# Reading the interface of a NIPSNAP minibinder

The target is a NIPSNAP domain-containing protein from an Acidimicrobiia bacterium, and the sequence here may be just one domain of it. The site spans a helical patch, a loop and an adjoining strand.

Target: MNAQLRIYDIKPGMMEEFAAKVDEELLPIRLDHGFRRSGPWIVEESYQYVWIVHHDGQESFEEVDKRYYADPRRDEMSFNPMDYITRVDARMLTPIQ

Our starting point, an 80-residue minibinder: HLSDQEAKNIRKAPVTAQIEPHHAKQRPLRHKVMDDRMQLGEDDPGDVAAIEAEIEALKAEYYVIQGPVNVLKVQEAALD

Folding the sequences together gives this model.
């Protein structure tokens, strides 16, 4: 079980558009690569988009994530996440046994 | 006879092939922007002003490359 917590600071006023485009365009590509999503959530006080990216396969999260970021469909999306996100906190999660 | 979709693919292929070298240059720029934003999220990110300046330079370079891509995409769409 592999999971990564992701916390994004989002440009003021762009949260709803970002979340909608992630659901419409980015998430389907993630799912095709075998990822699953928990969330998303919004931290209203700090204007942050929060989600957890899961991958349950035998490959390391890093290897699968590298293939996902190289996917040409990411070049064809109608939006670029880097235009919405101003800061990223991304941490690998260890399950409590 | 070729299907309509196969004929479109053949017509577009030379233009689509011209887009890929630009996308190949853009991918590491986009990746480095996100790496720098992860650096900003660390407990001790270092020189925040320098990192933010690098992000703006990378984005500027990305969007310089986007000009030719946008032109080629118009040409590609005209072959529908």
């Amino acid at each position: 079980m592999n999971a990564q917590l992701r916390i994004y600071d989002i440009k003021p006023g762009m949260m709803e558009e970002f979340a909608a485009k992630v659901d419409e365009e980015l998430l389907p590509i993630r799912l095709d690569h075998g990822f699953r999503r928990s969330g998303p959530w919004i931290v209203e006080e700090s204007y942050q988009y929060v989600w957890i990216v899961h991958h349950d396969g035998q490959e390391s999260f890093e290897e699968v994530d590298k293939r996902y970021y190289a996917d040409p469909r990411r070049d064809e999306m109608s939006f670029n996440p880097m235009d919405y996100i101003t800061r990223v906190d991304a941490r690998m999660l260890t399950p409590i046994q | 006879h070729l299907s309509d979709q196969e004929a479109k693919n053949i017509r577009k292929a030379p233009v689509t092939a011209q887009i890929e070298p630009h996308h190949a240059k853009q991918r590491p720029l986009r990746h480095k922007v996100m790496d720098d934003r992860m650096q900003l999220g660390e407990d001790d990110p270092g020189d925040v002003a320098a990192i933010e300046a690098e992000i703006e330079a990378l984005k500027a370079e990305y969007y310089v490359i986007q000009g030719p891509v946008n032109v080629l995409k118009v040409q590609e769409a005209a072959l529908d």

The binder's first helix runs from target D75 past M82 to the strand around V88, while its second meets target E76, N80, M82 and D83. Every structure and every effect on binding here comes from computation, with no experiment behind it. Each mutant is compared with the baseline, the best design up to that point.

## Around target M82 and D75

Is H to D at position 31, with Y to F at 62, an upgrade or a downgrade? A predicted upgrade, and both mutations enter the baseline. Binder F62 gives up tyrosine's hydrogen bond to target N80 and rests against N80 and M82, while binder Y63 picks up a bond to N80. Binder D31 grazes target Y69, where histidine had no steady contact. The neighboring rings may now divide the work better, though neither mutation is tested alone.

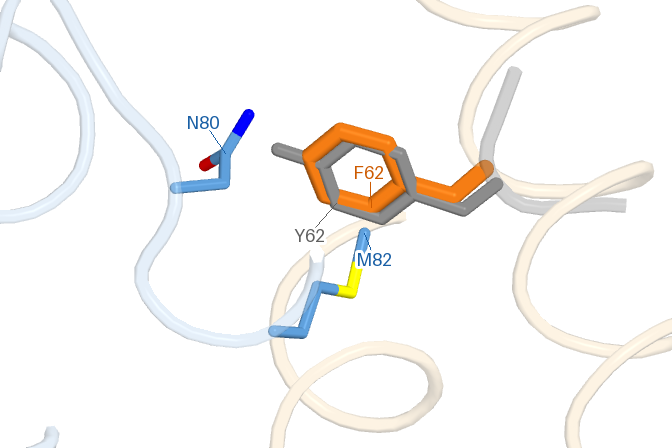
Y to F at binder position 62 near target N80 and M82, with the old side chain gray, the new one orange and target residues blue. These views use one predicted model apiece and draw its polar contacts as dashes; the discussion ignores those that don't recur across predictions.

Would T to L at position 16 and M to I at 38 make the binder better? Probably not; predicted binding looks unchanged, so the baseline stands. Position 16 stays out of steady contact. Binder I38 keeps methionine's contact with target V88 and adds A90, but binder M34 leaves target M82.

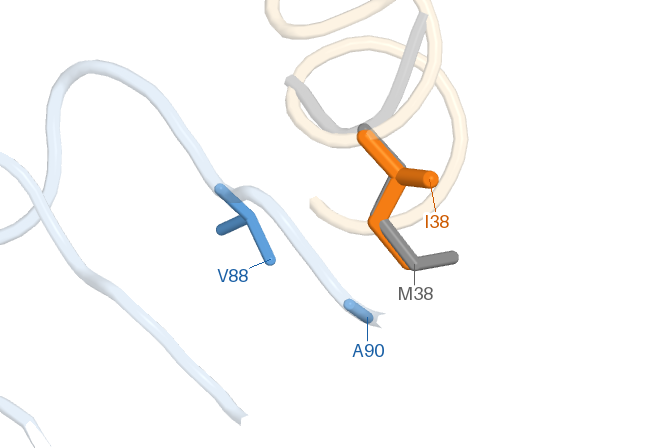
M to I at binder position 38, beside target V88 and A90.

Suppose we skip R to H at position 27, V to M at 33 and G to D at 41. Would we miss a better binder? No, predicted binding falls sharply. The mutant cannot be placed reliably, so its contacts are unknown. In the baseline, binder R27 forms a salt bridge with target D75, V33 touches target M82, and G41 skims the strand. Histidine, shorter and mostly neutral, may replace that arginine poorly.

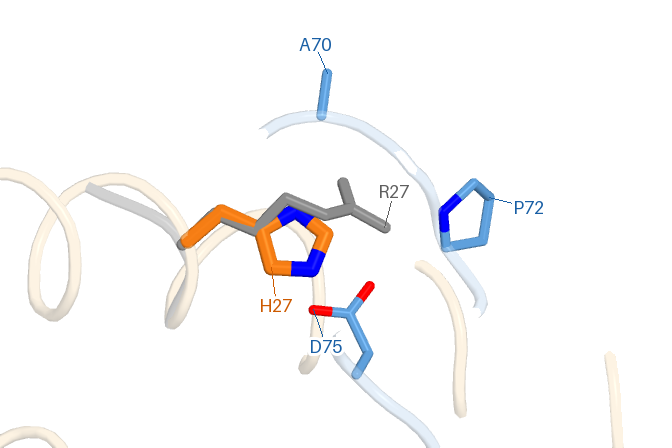
R to H at binder position 27, overlaid on the baseline pose near target A70, P72 and D75.

Do R to N at position 30 and Y to F at 63 hurt binding? Yes, badly, in the prediction, and no dependable pose emerges. Asparagine lacks the charge that pairs binder R30 with target D75, and phenylalanine lacks the hydroxyl that links binder Y63 to target N80 and D83. Either loss could matter.

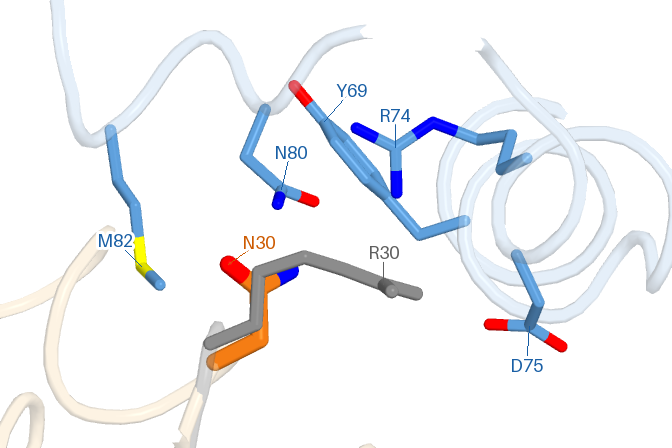
R to N at binder position 30, overlaid on the baseline pose near target R74, D75 and N80.

## The strand and the acidic flank

Take R to Q at position 37, K to R at 59 and F to L at 62: upgrade or downgrade? A large predicted downgrade. Binder Q37 preserves arginine's backbone bonds, but its close fit along target I85 to V88 shrinks to V88 alone. Binder R59 adds a bond to the backbone of target M82, while L62 loses target N80. Thinner packing is a plausible cause.

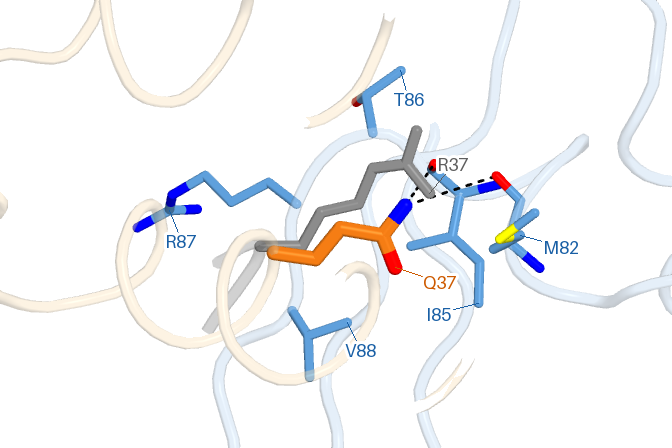
R to Q at binder position 37, beside target M82 and I85 through V88.

Would V to F at position 33 and K to A at 73 improve matters? Probably not; the prediction is far worse, and the binding pose is uncertain. A bulky ring replaces the small valine next to target M82, and alanine cannot keep binder K73's salt bridge to target E76.

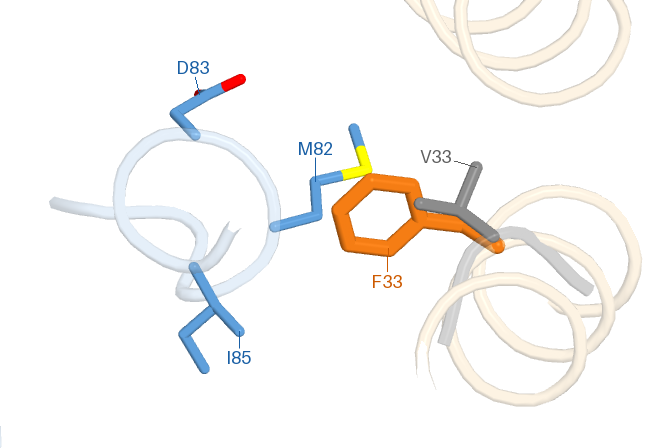
V to F at binder position 33, overlaid on the baseline pose near target M82, D83 and I85.

If we leave out H to R at position 23 with Y to L at 63, do we lose a better binder? No, modelled binding declines steeply. Binder R23 keeps histidine's contact with target D75, bonds to its backbone and adds a salt bridge to E76. But binder L63 loses tyrosine's hold on target N80, M82 and D83, which may outweigh those gains.

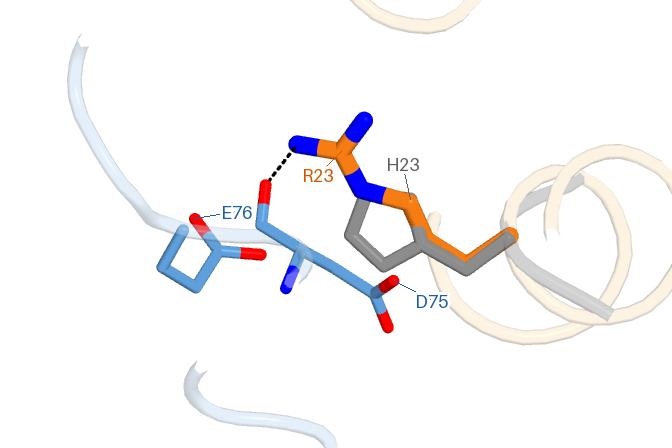
H to R at binder position 23, beside target D75 and E76.

Do R to M at position 27, K to D at 59 and K to E at 73 weaken binding? Yes, greatly, by prediction, leaving no trustworthy pose. The mutations remove the positive partners of target D75 and E76 and put acid where binder K59 touched target M82. Repulsion from this acidic surface is a reasonable guess.

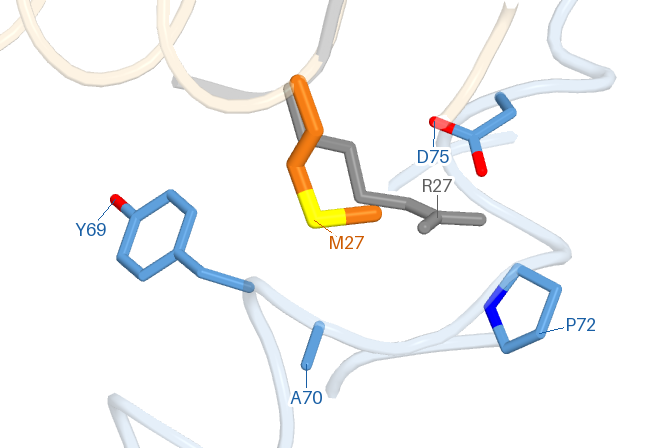
R to M at binder position 27, overlaid on the baseline pose near target Y69, P72 and D75.

What about R to L at position 37, M to I at 38 and E to K at 42: up or down? Far up, in the prediction, and all three join the baseline. Binder L37 sheds arginine's bonds to the target M82 and I85 backbone and its contact with R87, yet still nestles against I85, T86 and V88 and keeps the main-chain bond to V88. Binder I38 stays on V88, position 42 remains out of steady contact, and K59 now bonds to the target M82 backbone. Leucine may suit this partly greasy strand better than a positive charge beside target R87, but it is not tested alone.

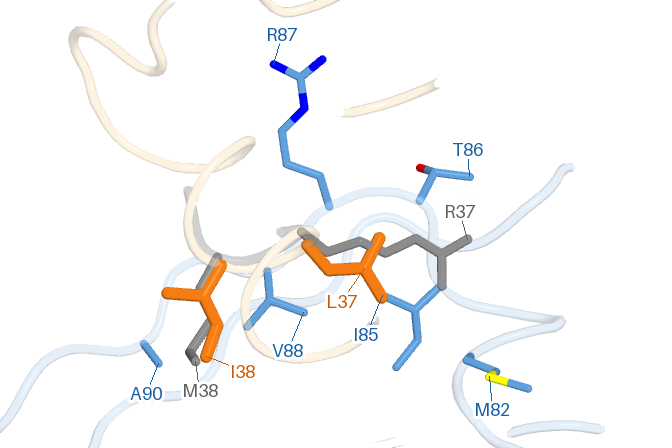
R to L at binder position 37 and M to I at 38, beside target I85, T86, R87 and V88.

## The N80 to D83 loop and its neighbors

Would R to K at position 27, M to A at 34 and Y to H at 63 help? Probably not; the prediction is much worse and offers no reliable pose. Binder M34 only brushed the target, so suspicion falls more on shortening the side chains that reach target D75, N80 and D83.

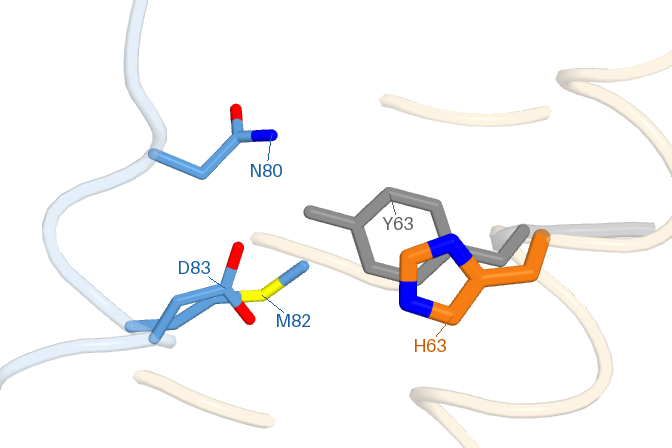
Y to H at binder position 63, overlaid on the baseline pose near target N80, M82 and D83.

Would dropping V to W at position 33, Y to H at 63 and K to R at 73 cost us a better binder? No, computed binding is far weaker. Binder W33 still touches target M82, but binder K59 loses it. Binder H63 keeps the bond to target D83 without the one to N80, and R73 trades lysine's salt bridge to target E76 for a glancing contact. Keeping a charge does not guarantee keeping its partner.

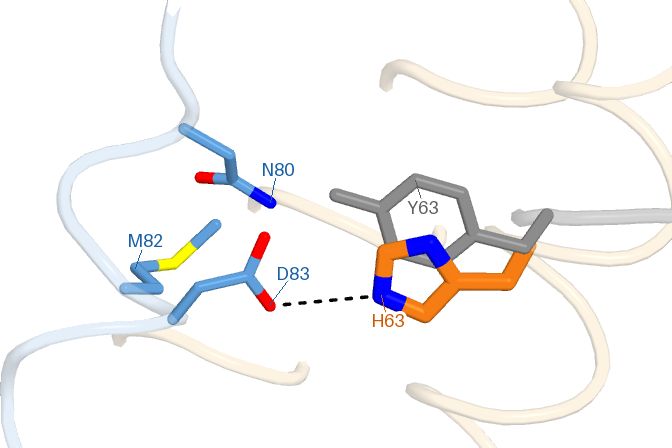
Y to H at binder position 63, beside target N80, M82 and D83.

Do R to W at position 30 and L to F at 37 hurt? Yes, the predicted loss is large. Binder W30 spreads over target Y69, R74, P81 and M82 but gives up the D75 salt bridge. Binder F37 gains target R87 while losing I85 and the main-chain bond to V88. The bigger rings may push the helix out of position.

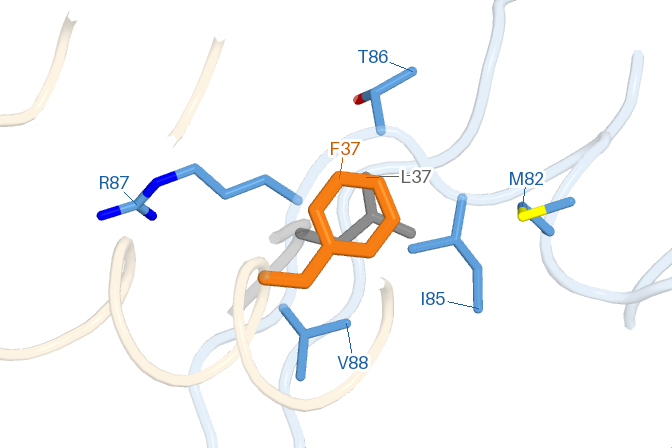
L to F at binder position 37, beside target I85 through V88.

Is R to N at position 30, with L to Q at 37, a step up or down? A long step down, as modelled. Binder N30 exchanges the target D75 salt bridge for a hydrogen bond to N80, which binder F62 and Y63 both lose. Binder Q37 keeps leucine's strand contacts and adds to them, so the contacts point more toward position 30.

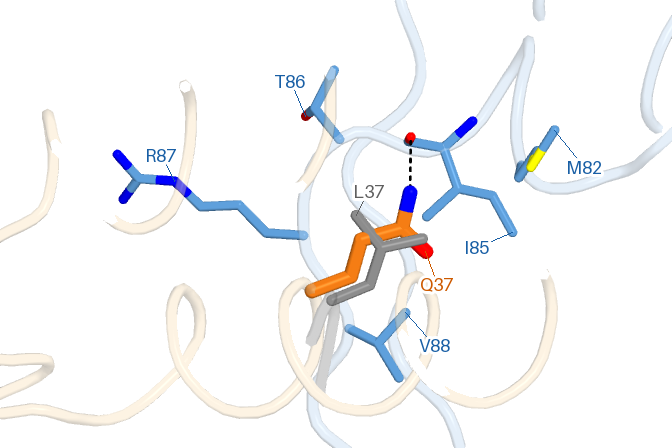
L to Q at binder position 37, beside target I85 through V88.

Would R to H at position 27, K to R at 59 and F to L at 62 make a better binder? Probably not; the prediction looks far worse. Binder H27 holds target D75 by a hydrogen bond instead of a salt bridge. Binder R59 adds a bond to the target I85 backbone but no longer lies against M82, and L62 loses steady contact altogether, perhaps leaving the loop poorly covered.

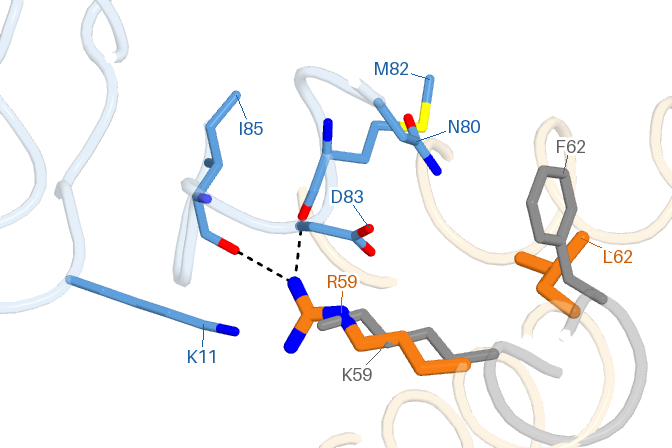
K to R at binder position 59 and F to L at 62, near target N80, M82 and I85.

If we pass over K to Q at position 59 with Y to N at 63, do we miss an improvement? No, expected binding drops sharply. Binder Q59 preserves lysine's contacts with target M82 and removes a positive charge near target K11. But binder N63 loses target N80 and D83, suggesting that polarity without tyrosine's reach is insufficient.

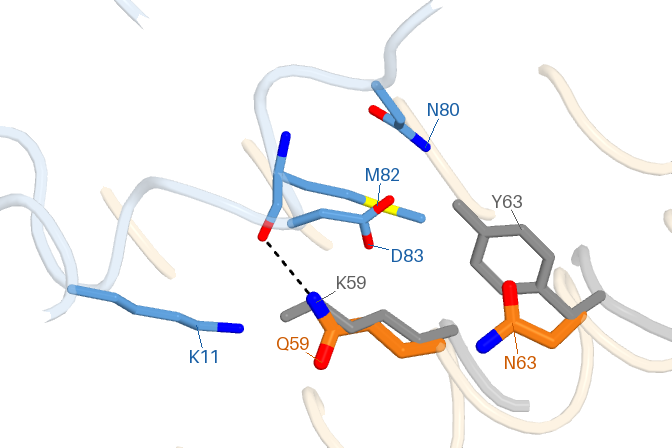
K to Q at binder position 59 and Y to N at 63, near target K11, N80, M82 and D83.

## Between target D75 and the strand

Do R to F at position 30, L to M at 37 and K to R at 59 hurt binding? Yes, the prediction is plainly worse. Binder F30 settles against target Y69, N80 and M82, M37 extends leucine's contacts to M82 and R87, and R59 swaps its backbone bond for a salt bridge to target D83. These gains apparently fail to repay the lost D75 salt bridge and the binder's weakened hold on N80 through F62 and Y63.

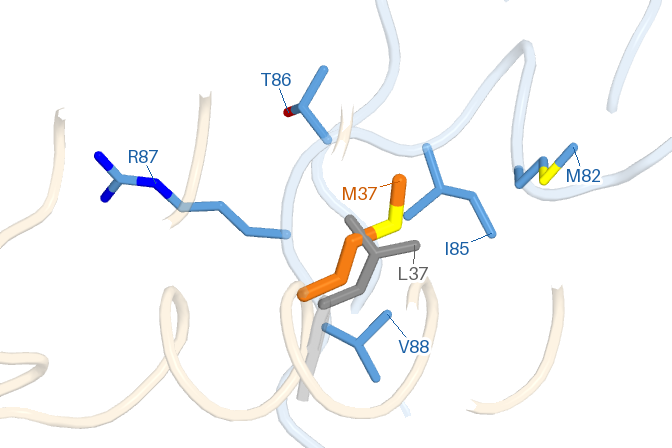
L to M at binder position 37, beside target M82 and I85 through V88.

Are R to Q at position 30, L to S at 40 and K to R at 59 an upgrade or a downgrade? A large predicted downgrade. Positions 40 and 59 keep much the same contacts. Binder Q30 bonds to target N80 instead of D75, and binder F62 and Y63 again lose N80, echoing what happens with asparagine here.

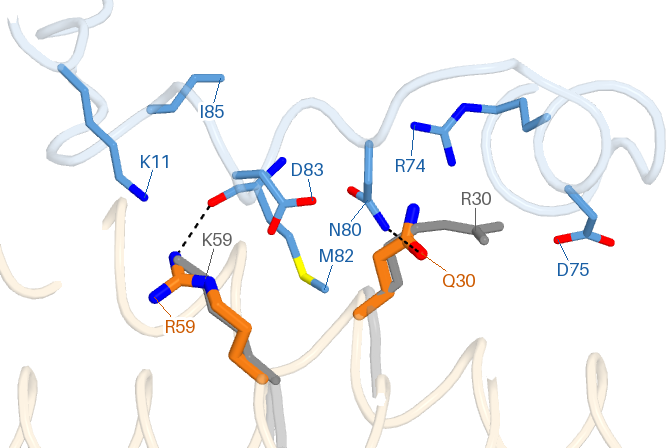
R to Q at binder position 30 and K to R at 59, near target D75, N80 and M82.

Would R to K at position 30 and Y to F at 63 improve the binder? Probably not; predicted binding is plainly worse. Binder K30 keeps the salt bridge to target D75 and adds contact with M82, whereas F63 loses steady contact with the target. The missing hydroxyl is the likelier explanation, though it is not isolated.

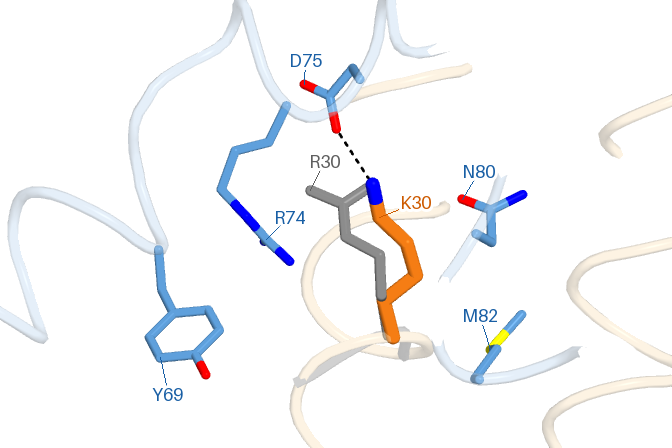
R to K at binder position 30, near target R74, D75 and M82.

## What the target asks of a binder

The best design carries H to D at position 31, R to L at 37, M to I at 38, E to K at 42 and Y to F at 62. Its modelled interface is confident, and it is predicted to bind far better than the start.

Its sequence: HLSDQEAKNIRKAPVTAQIEPHHAKQRPLRDKVMDDLIQLGKDDPGDVAAIEAEIEALKAEFYVIQGPVNVLKVQEAALD

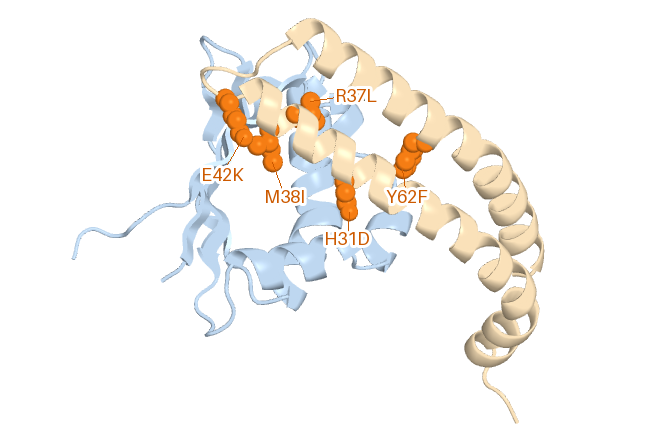
The final complex, with the target pale blue, the binder pale orange and side chains that differ from the start as orange spheres.

Because the mutations come in groups, each preference is an inference. The predictions favor positive side chains facing the target's acidic patch: binder R27 and R30 at D75, and K73 at E76. At the target's loop, they favor a small V33 and an aromatic F62 against M82, K59 reaching its backbone, and Y63 bonding to N80 and D83. Along the strand, they favor a nonpolar L37 with its main-chain bond to target V88, and either isoleucine or methionine beside it at 38.

They argue against neutralizing or reversing those charges, replacing Y63, shrinking F62, or putting bulky rings at binder positions 30, 33 and 37. New contacts gained at the expense of the hold on target D75 or the N80 to D83 loop repeatedly come with weaker predicted binding.